# Variants of a minibinder against a bacterial toxin

The target is a bacterial toxin, or possibly one domain of it.

Target sequence: MPNYRLSEAAKEDLIIIAQYGDENFGIVRSDHYRNQLKRRFLVISERPLFFPAVDHIRAGYRRSVCGAHAIYYRVEGDGVEIIRIIGRQDIDKAF

The binder is a 94-residue minibinder that starts as: SLAELKENLSIVKFGQSLLENIRDNREMAAKNPPFKAPEKEQRQELKHFLKHLEKMGVDVEKIKKIKDLDEKIEKLLELLEKIEEELEEKIAAQ

Backbone model:
């Protein structure tokens, strides 16, 4: 059972990533990339302190780089909250 | 202890997956030149991973001195393969 949740902003980030990927790279490649991101959410929930803290950006945040995106999260109780999934201009090449 | 050996093996395998993901992104970015890998973030993540290896007693000083990130990743993957084999042998001998 995954012990993570997505913020409302992170849910929107995933929708935007999905729409862009489906429209520009096709459903199969877009789905594979999104599964890569979701698999990283599980890794983050299992080892929340494995990835670096980024307190200089926002106190309490940590960041995991996956593909073309930085996944920002925080430890919350006995789980994690995925806050944002922020892409760079190389998102077109992630597929 | 067996538990410690298994934990260290898990860290090594997570590290291999992390490094392979970074390498794949950097190879894609290199082939498509206005796109840039998130190198600052990748370097910070790798620096953090090296601290995990240091806690395991791994000597990473030679790796730290490598300036080129792609070379650093390749050398670290080579080191992790050796450590993985050693840990698997120790676990099997338990």
């Amino acid at each position: 059972m995954p012990n993570y949740r997505l913020s409302e902003a992170a849910k929107e980030d995933l929708i935007i990533i999905a729409q862009y990927g489906d429209e520009n790279f096709g459903i199969v490649r877009s789905d594979h990339y999104r599964n890569q991101l979701k698999r990283r959410f599980l890794v983050i929930s299992e080892r929340p302190l494995f990835f670096p803290a980024v307190d200089h950006i926002r106190a309490g945040y940590r960041r995991s780089v996956c593909g073309a995106h930085a996944i920002y999260y925080r430890v919350e109780g006995d789980g994690v909250e995925i806050i944002r999934i922020i892409g760079r201009q190389d998102i077109d090449k992630a597929f | 202890s067996l538990a410690e050996l298994k934990e260290n093996l898990s860290i090594v395998k997570f590290g291999q997956s992390l490094l392979e993901n970074i390498r794949d992104n950097r190879e894609m970015a290199a082939k498509n030149p206005p796109f840039k890998a998130p190198e600052k973030e990748q370097r910070q993540e790798l620096k953090h991973f090296l601290k995990h290896l240091e806690k395991m007693g791994v000597d990473v000083e030679k790796i730290k001195k490598i300036k080129d990130l792609d070379e650093k990743i390749e050398k670290l993957l080579e080191l992790l393969e050796k450590i993985e084999e050693e840990l698997e042998e120790k676990i099997a001998a338990q």

The site combines a helical face of the target, including V43, with a strand around V65 and loops carrying R47, F50, F51 and G67. At the start, binder helix 1 meets target R47 through E7, S10 and F14, while helix 2 sets H48, F49 and H52 around target F50.

All structures and outcomes here come from computation, and none has been measured. Each candidate is compared with the baseline, the best design up to that point.

## 1. F14I

With F14I in helix 1, the candidate far outperforms the start in silico and becomes the baseline. The phenylalanine lies against target R47 and F50, whereas the smaller, branched isoleucine touches V43 and F50, both nonpolar partners. The binder's loop also engages, with N32 reaching target F25 and F35 reaching target Y33 and A68, although binder N25 loses its hydrogen bond to the target G67 backbone. The gain may owe as much to this wider fit as to the isoleucine itself.

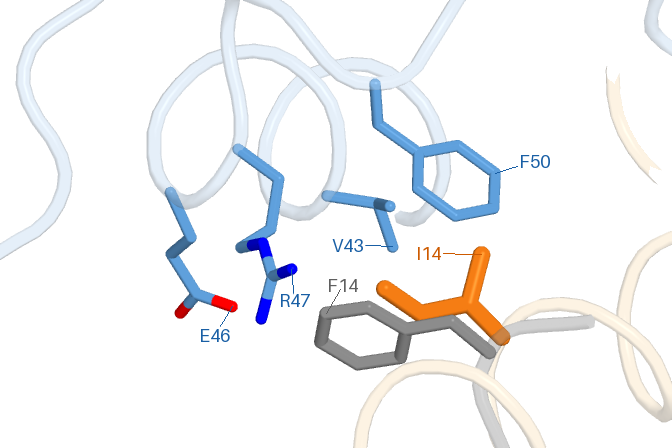
F14I, with the old side chain in gray, the new one in orange, and target V43, E46, R47 and F50 in blue. Only one of the repeated predictions is pictured each time, with dashes for its possible hydrogen bonds; the discussion ignores those that don't recur across predictions.

## 2. L18Y, H48R and F49V

Together, L18Y, H48R and F49V are predicted to weaken binding severely, and the baseline stays. In the baseline, L18 rests on target F51, F49 rests on F50, and H48 hydrogen-bonds to the F50 backbone while touching F51 and P52. The candidate cannot be placed reliably on the target. Reshaping so much of the surface around this aromatic pair probably spoils the fit, but no single change can be blamed.

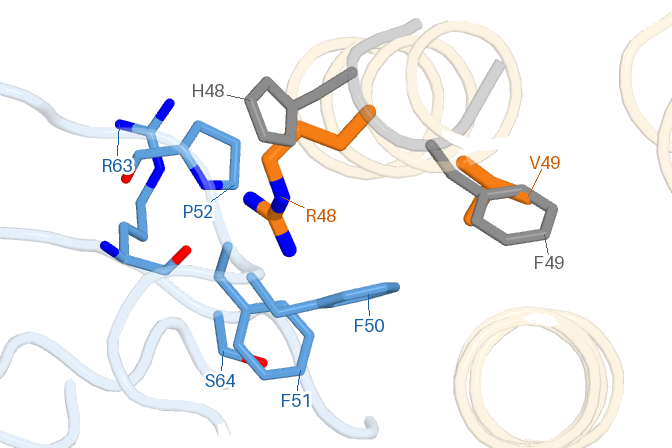
H48R and F49V laid onto the earlier pose, near target F50, F51 and P52.

## 3. N32V

The loop change N32V underperforms in silico and is dropped. Asparagine touches target F25, but valine, though more hydrophobic, finds no lasting partner. Binder F35 also leaves target Y33, and binder P38 leaves target V65 and R88, while the N25 hydrogen bond returns. Valine's branching may disfavor a loop shape that asparagine allows.

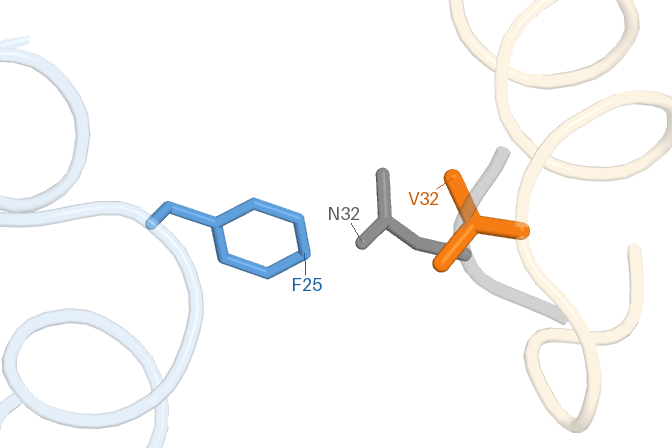
N32V beside target F25.

## 4. N25Q

N25Q leaves predicted binding about the same, so the baseline is unchanged. The longer amide in helix 1 touches target A68 as well as G67. Meanwhile, binder F35 trades target Y33 and A68 for Y20, and binder N32 loses target F25, so gains and losses may cancel.

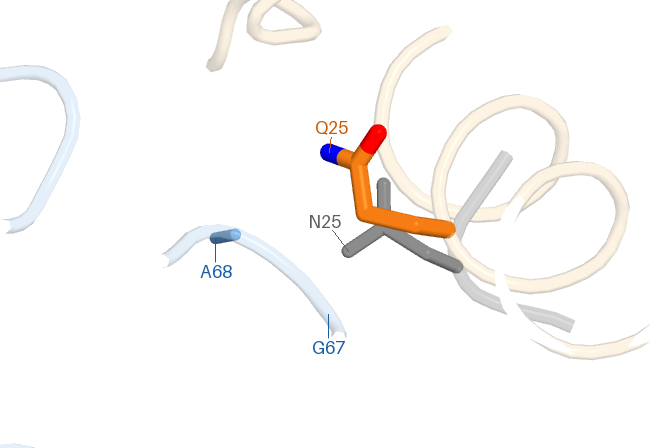
N25Q with target G67 and A68.

## 5. L46V

The L46V candidate matches the baseline in silico and is not kept. Neither side chain at this helix 2 position holds a contact with the target, which may explain the tolerance. The binder's loop contacts rearrange as in candidate 4, binder N25 regains its hydrogen bond and binder Q44 touches target P52, with no evident net effect.

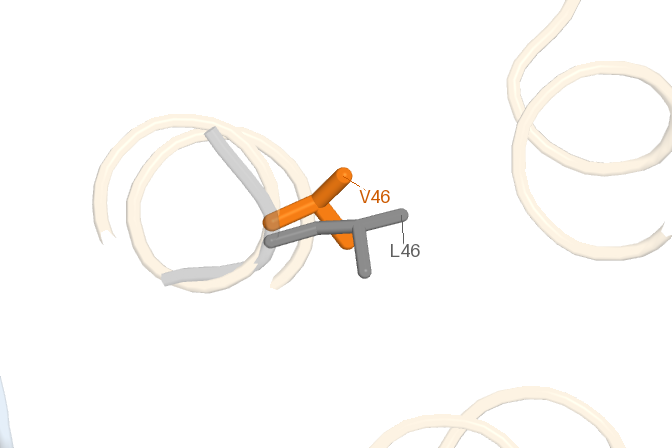
L46V, with no target residue near enough to draw.

## 6. E41R, Q42R and E45K

A large loss of binding is predicted for E41R, Q42R and E45K, and all are discarded. In the baseline, E41 touches target R63 and I91, and Q42 touches V65. Binder E45 fits against target F51 and P52 and hydrogen-bonds to S64 and the V65 backbone.

No dependable pose emerges for the candidate. The added positive charge on helix 2 may repel target R63, and lysine cannot accept hydrogen bonds as glutamate does, though these effects cannot be separated here.

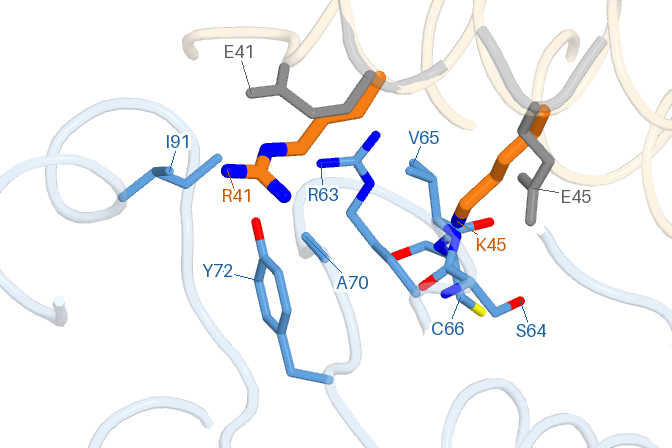
E45K and E41R laid onto the earlier pose, near target R63, S64, V65 and I91.

## 7. F35Y, K36A and Q44D

Combining F35Y, K36A and Q44D makes little difference in silico, and the baseline stands. Tyrosine keeps the ring's contacts with target F25, Y33 and A68, and position 36 only grazes target A68 and R88 as either lysine or alanine. At position 44, a hydrogen bond to target R63 becomes a salt bridge. Each new residue appears to do much the same job as the old one.

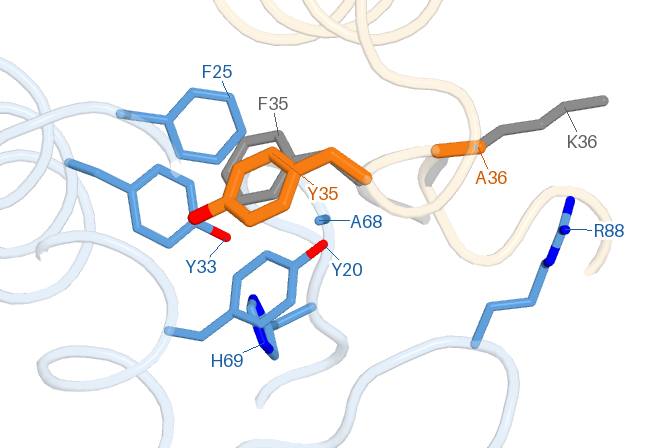
F35Y and K36A among target F25, Y33, A68 and R88.

## 8. H52K

H52K is predicted neither to strengthen nor to weaken binding appreciably, and is not carried forward. Lysine still lies against target F50 but lacks the histidine's hydrogen bond to its backbone. Binder I14, N32 and F35 also lose some packing. The restored bond from binder N25 to the target G67 backbone may partly compensate.

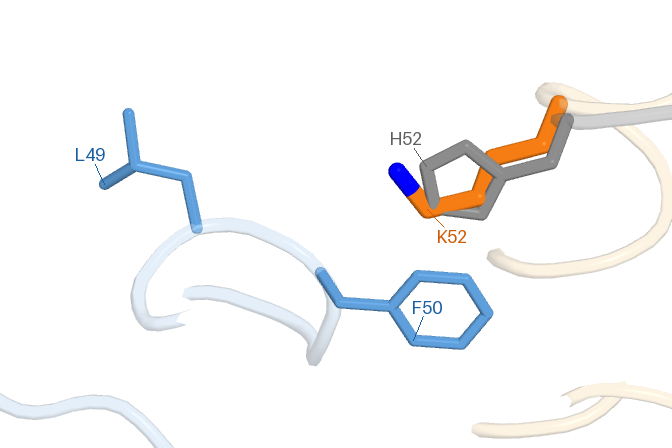
H52K next to target L49 and F50.

## 9. S10I

In silico, S10I performs on a par with the baseline, which keeps its serine. A hydrogen bond to target R47 gives way to packing against the same residue. Arginine offers both a polar tip and a hydrocarbon stem, so either kind of contact may serve.

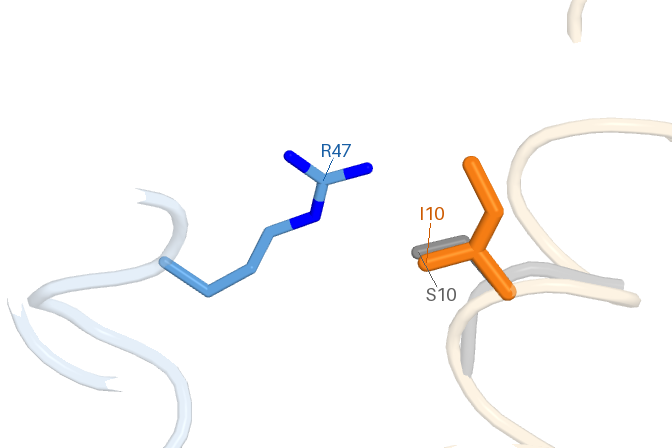
S10I beside target R47.

## 10. I14A, K36A and L53I

Predicted binding holds roughly steady with I14A, K36A and L53I, and none is adopted. Alanine at position 14 keeps target F50 but no longer reaches V43, and binder E45 loses its hydrogen bond to target S64. Position 36 remains marginal, and position 53 has no persistent target contact before or after. In this pose, bulk at position 14 seems dispensable.

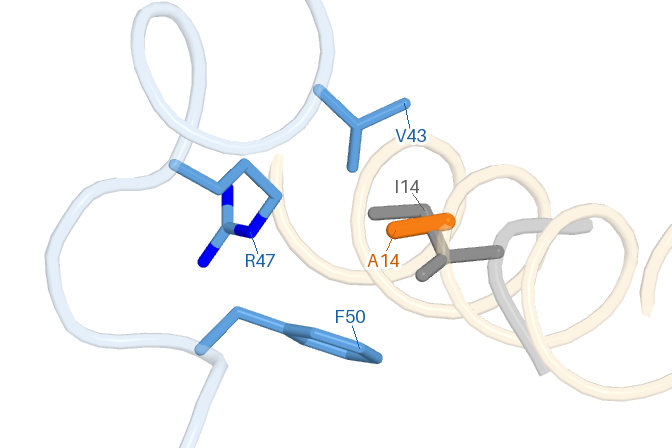
I14A with target V43, R47 and F50.

## 11. I14F, N25Q and K51E

The candidate carrying I14F, N25Q and K51E outperforms the baseline in silico and replaces it. The binder shifts on the target, and the restored F14 spans target V43, R47 and F50. Binder Q25 touches target C66 and hydrogen-bonds to the G67 backbone, while position 51 has no steady partner as either residue.

Elsewhere, binder L18 gains target V43, and binder N21 leaves C66 and G67 to hydrogen-bond with target R40 and the Q36 backbone. Binder N32 moves from target F25 to R29. Since phenylalanine fares worse than isoleucine in the starting sequence and N25Q alone is neutral, the benefit probably depends on the combination and its new pose.

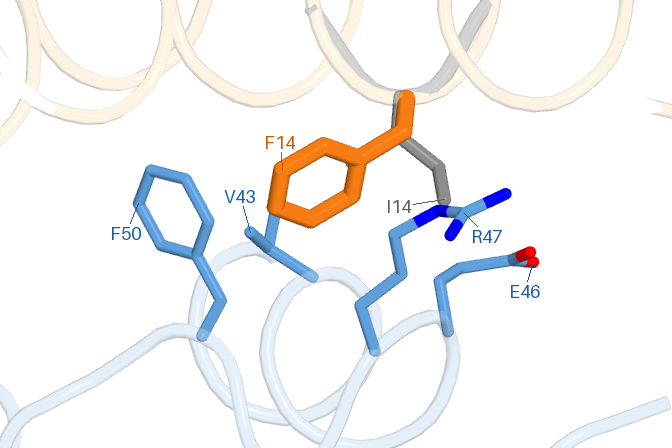
I14F, with the old binder laid onto the new pose, near target V43, E46, R47 and F50.

## 12. N32S

N32S is predicted to weaken binding, so asparagine stays. The shorter serine loses the hydrogen bond to target R29 and touches F25 instead. The effect extends to helix 1, where L18 trades target V43 for R40 and N21 loses its bond to the target Q36 backbone. As with N32V, the result suggests that asparagine helps seat the binder beyond its own contact.

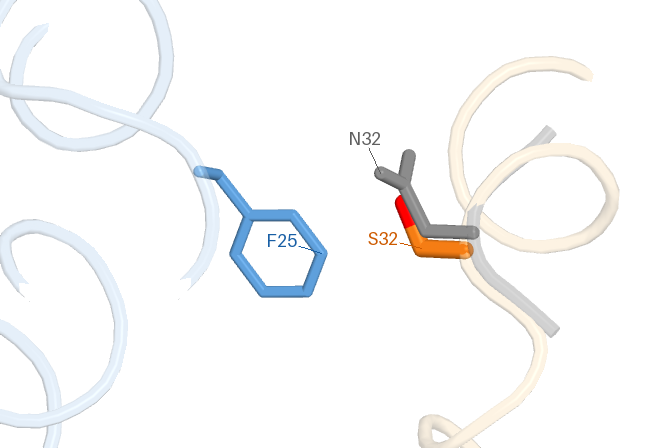
N32S, with the old binder laid onto the new pose, beside target F25.

## 13. L18M, F35H and F49K

With L18M, F35H and F49K, the candidate underperforms by a wide margin in silico and is set aside. In the baseline, L18 nestles among target V43, F50 and F51, F35 covers G67 and A68, and F49 meets F50. The candidate has no reliable pose. A charge beside the nonpolar patch is a plausible cause, although the flexible methionine and more polar histidine may contribute.

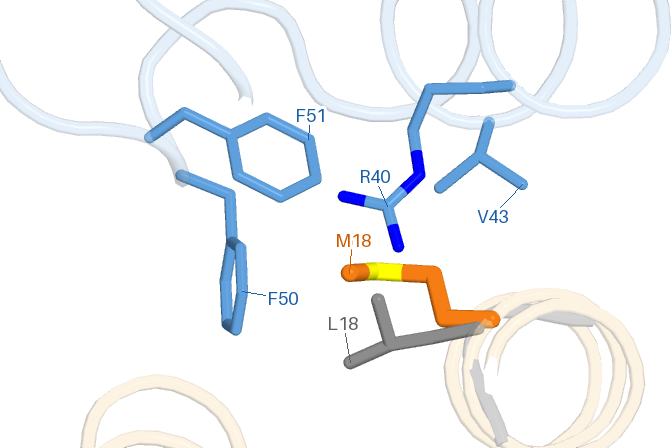
L18M laid onto the earlier pose, near target R40, V43, F50 and F51.

## 14. L18K, M28W and E41M

L18K, M28W and E41M are predicted to weaken binding greatly and are not retained. Again the binder cannot be positioned with confidence, so only the old contacts offer clues. Lysine would bring a charge to target V43, F50 and F51, and tryptophan might crowd target H32, Y33 and Q36, where methionine fits. E41M also alters a contact with target V65.

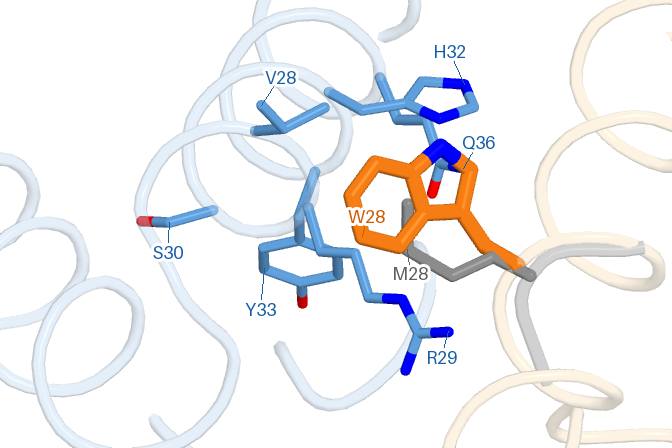
M28W laid onto the earlier pose, near target R29, H32, Y33 and Q36.

## 15. M28T, N32E and F35T

The combination of M28T, N32E and F35T heavily underperforms in silico, leaving the baseline in place. The pose moves, T28 loses the methionine's hold on target H32, Y33 and Q36, and T35 keeps target A68 but not G67. Binder E32 forms a salt bridge with target R29. Any benefit from it seems outweighed by the lost packing, which includes binder L18 against target V43.

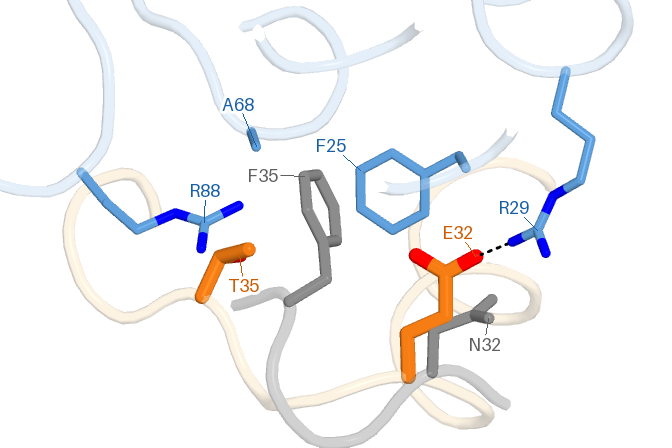
F35T and N32E, with the old binder laid onto the new pose, near target F25, R29, A68 and R88.

## 16. F14A, M28D and H48R

Much weaker binding is predicted for F14A, M28D and H48R, so the baseline remains. Alanine keeps target R47 and F50 but loses V43, and aspartate replaces the methionine's packing with hydrogen bonds to target H32 and Q36. Arginine preserves the bond to the target F50 backbone but brings its positive charge near target R62. Binder L18 also leaves target V43 and F50. Lost nonpolar contact and charge repulsion may both matter, despite new contacts from binder I11 to target R47 and F50.

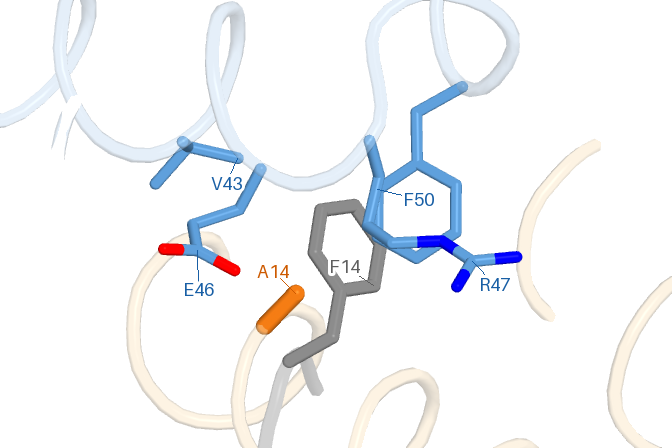
F14A with target V43, E46, R47 and F50.

## The resulting design and what the target favors

Candidate 11 is the best overall and far outperforms the start in silico. With phenylalanine back at position 14, it differs from the start only by N25Q and K51E.

Final sequence: SLAELKENLSIVKFGQSLLENIRDQREMAAKNPPFKAPEKEQRQELKHFLEHLEKMGVDVEKIKKIKDLDEKIEKLLELLEKIEEELEEKIAAQ

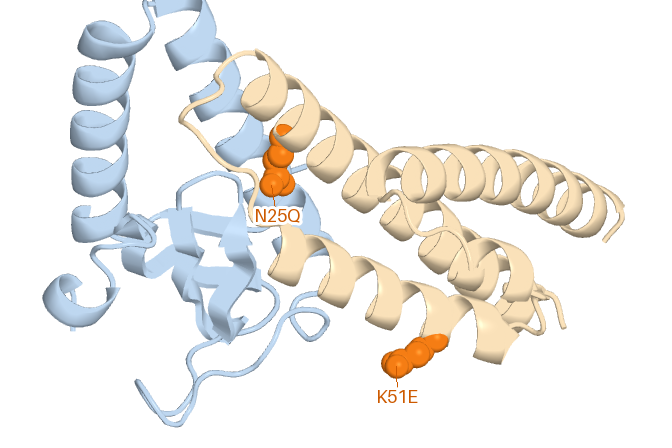
The final complex, with the target in pale blue, the binder in pale orange and the side chains that differ from the start as orange spheres.

The predictions favor a nonpolar surface over target V43, F50 and F51, supplied by binder F14, L18 and F49 and flanked by H48 and H52. The preferred size at position 14 appears to depend on the pose. They also favor a flexible hydrophobic side chain at 28 against the target helix and an aromatic ring at 35. Support for positions 18, 28, 35, 48 and 49 comes from combined changes, so their individual weights are uncertain.

Polar contacts surround this core: binder E7 and E45 pair with target R47 and R40, while binder N21, D24, Q25 and N32 supply hydrogen bonds. Asparagine at 32 has the most direct support, since both single replacements underperform. Positions 10, 46 and 52 tolerate the changes tried. The predictions argue against placing charge on the nonpolar patch, swapping the packing residues at 28 and 35 for short polar ones, and adding positive charge where helix 2 approaches target R62 and R63.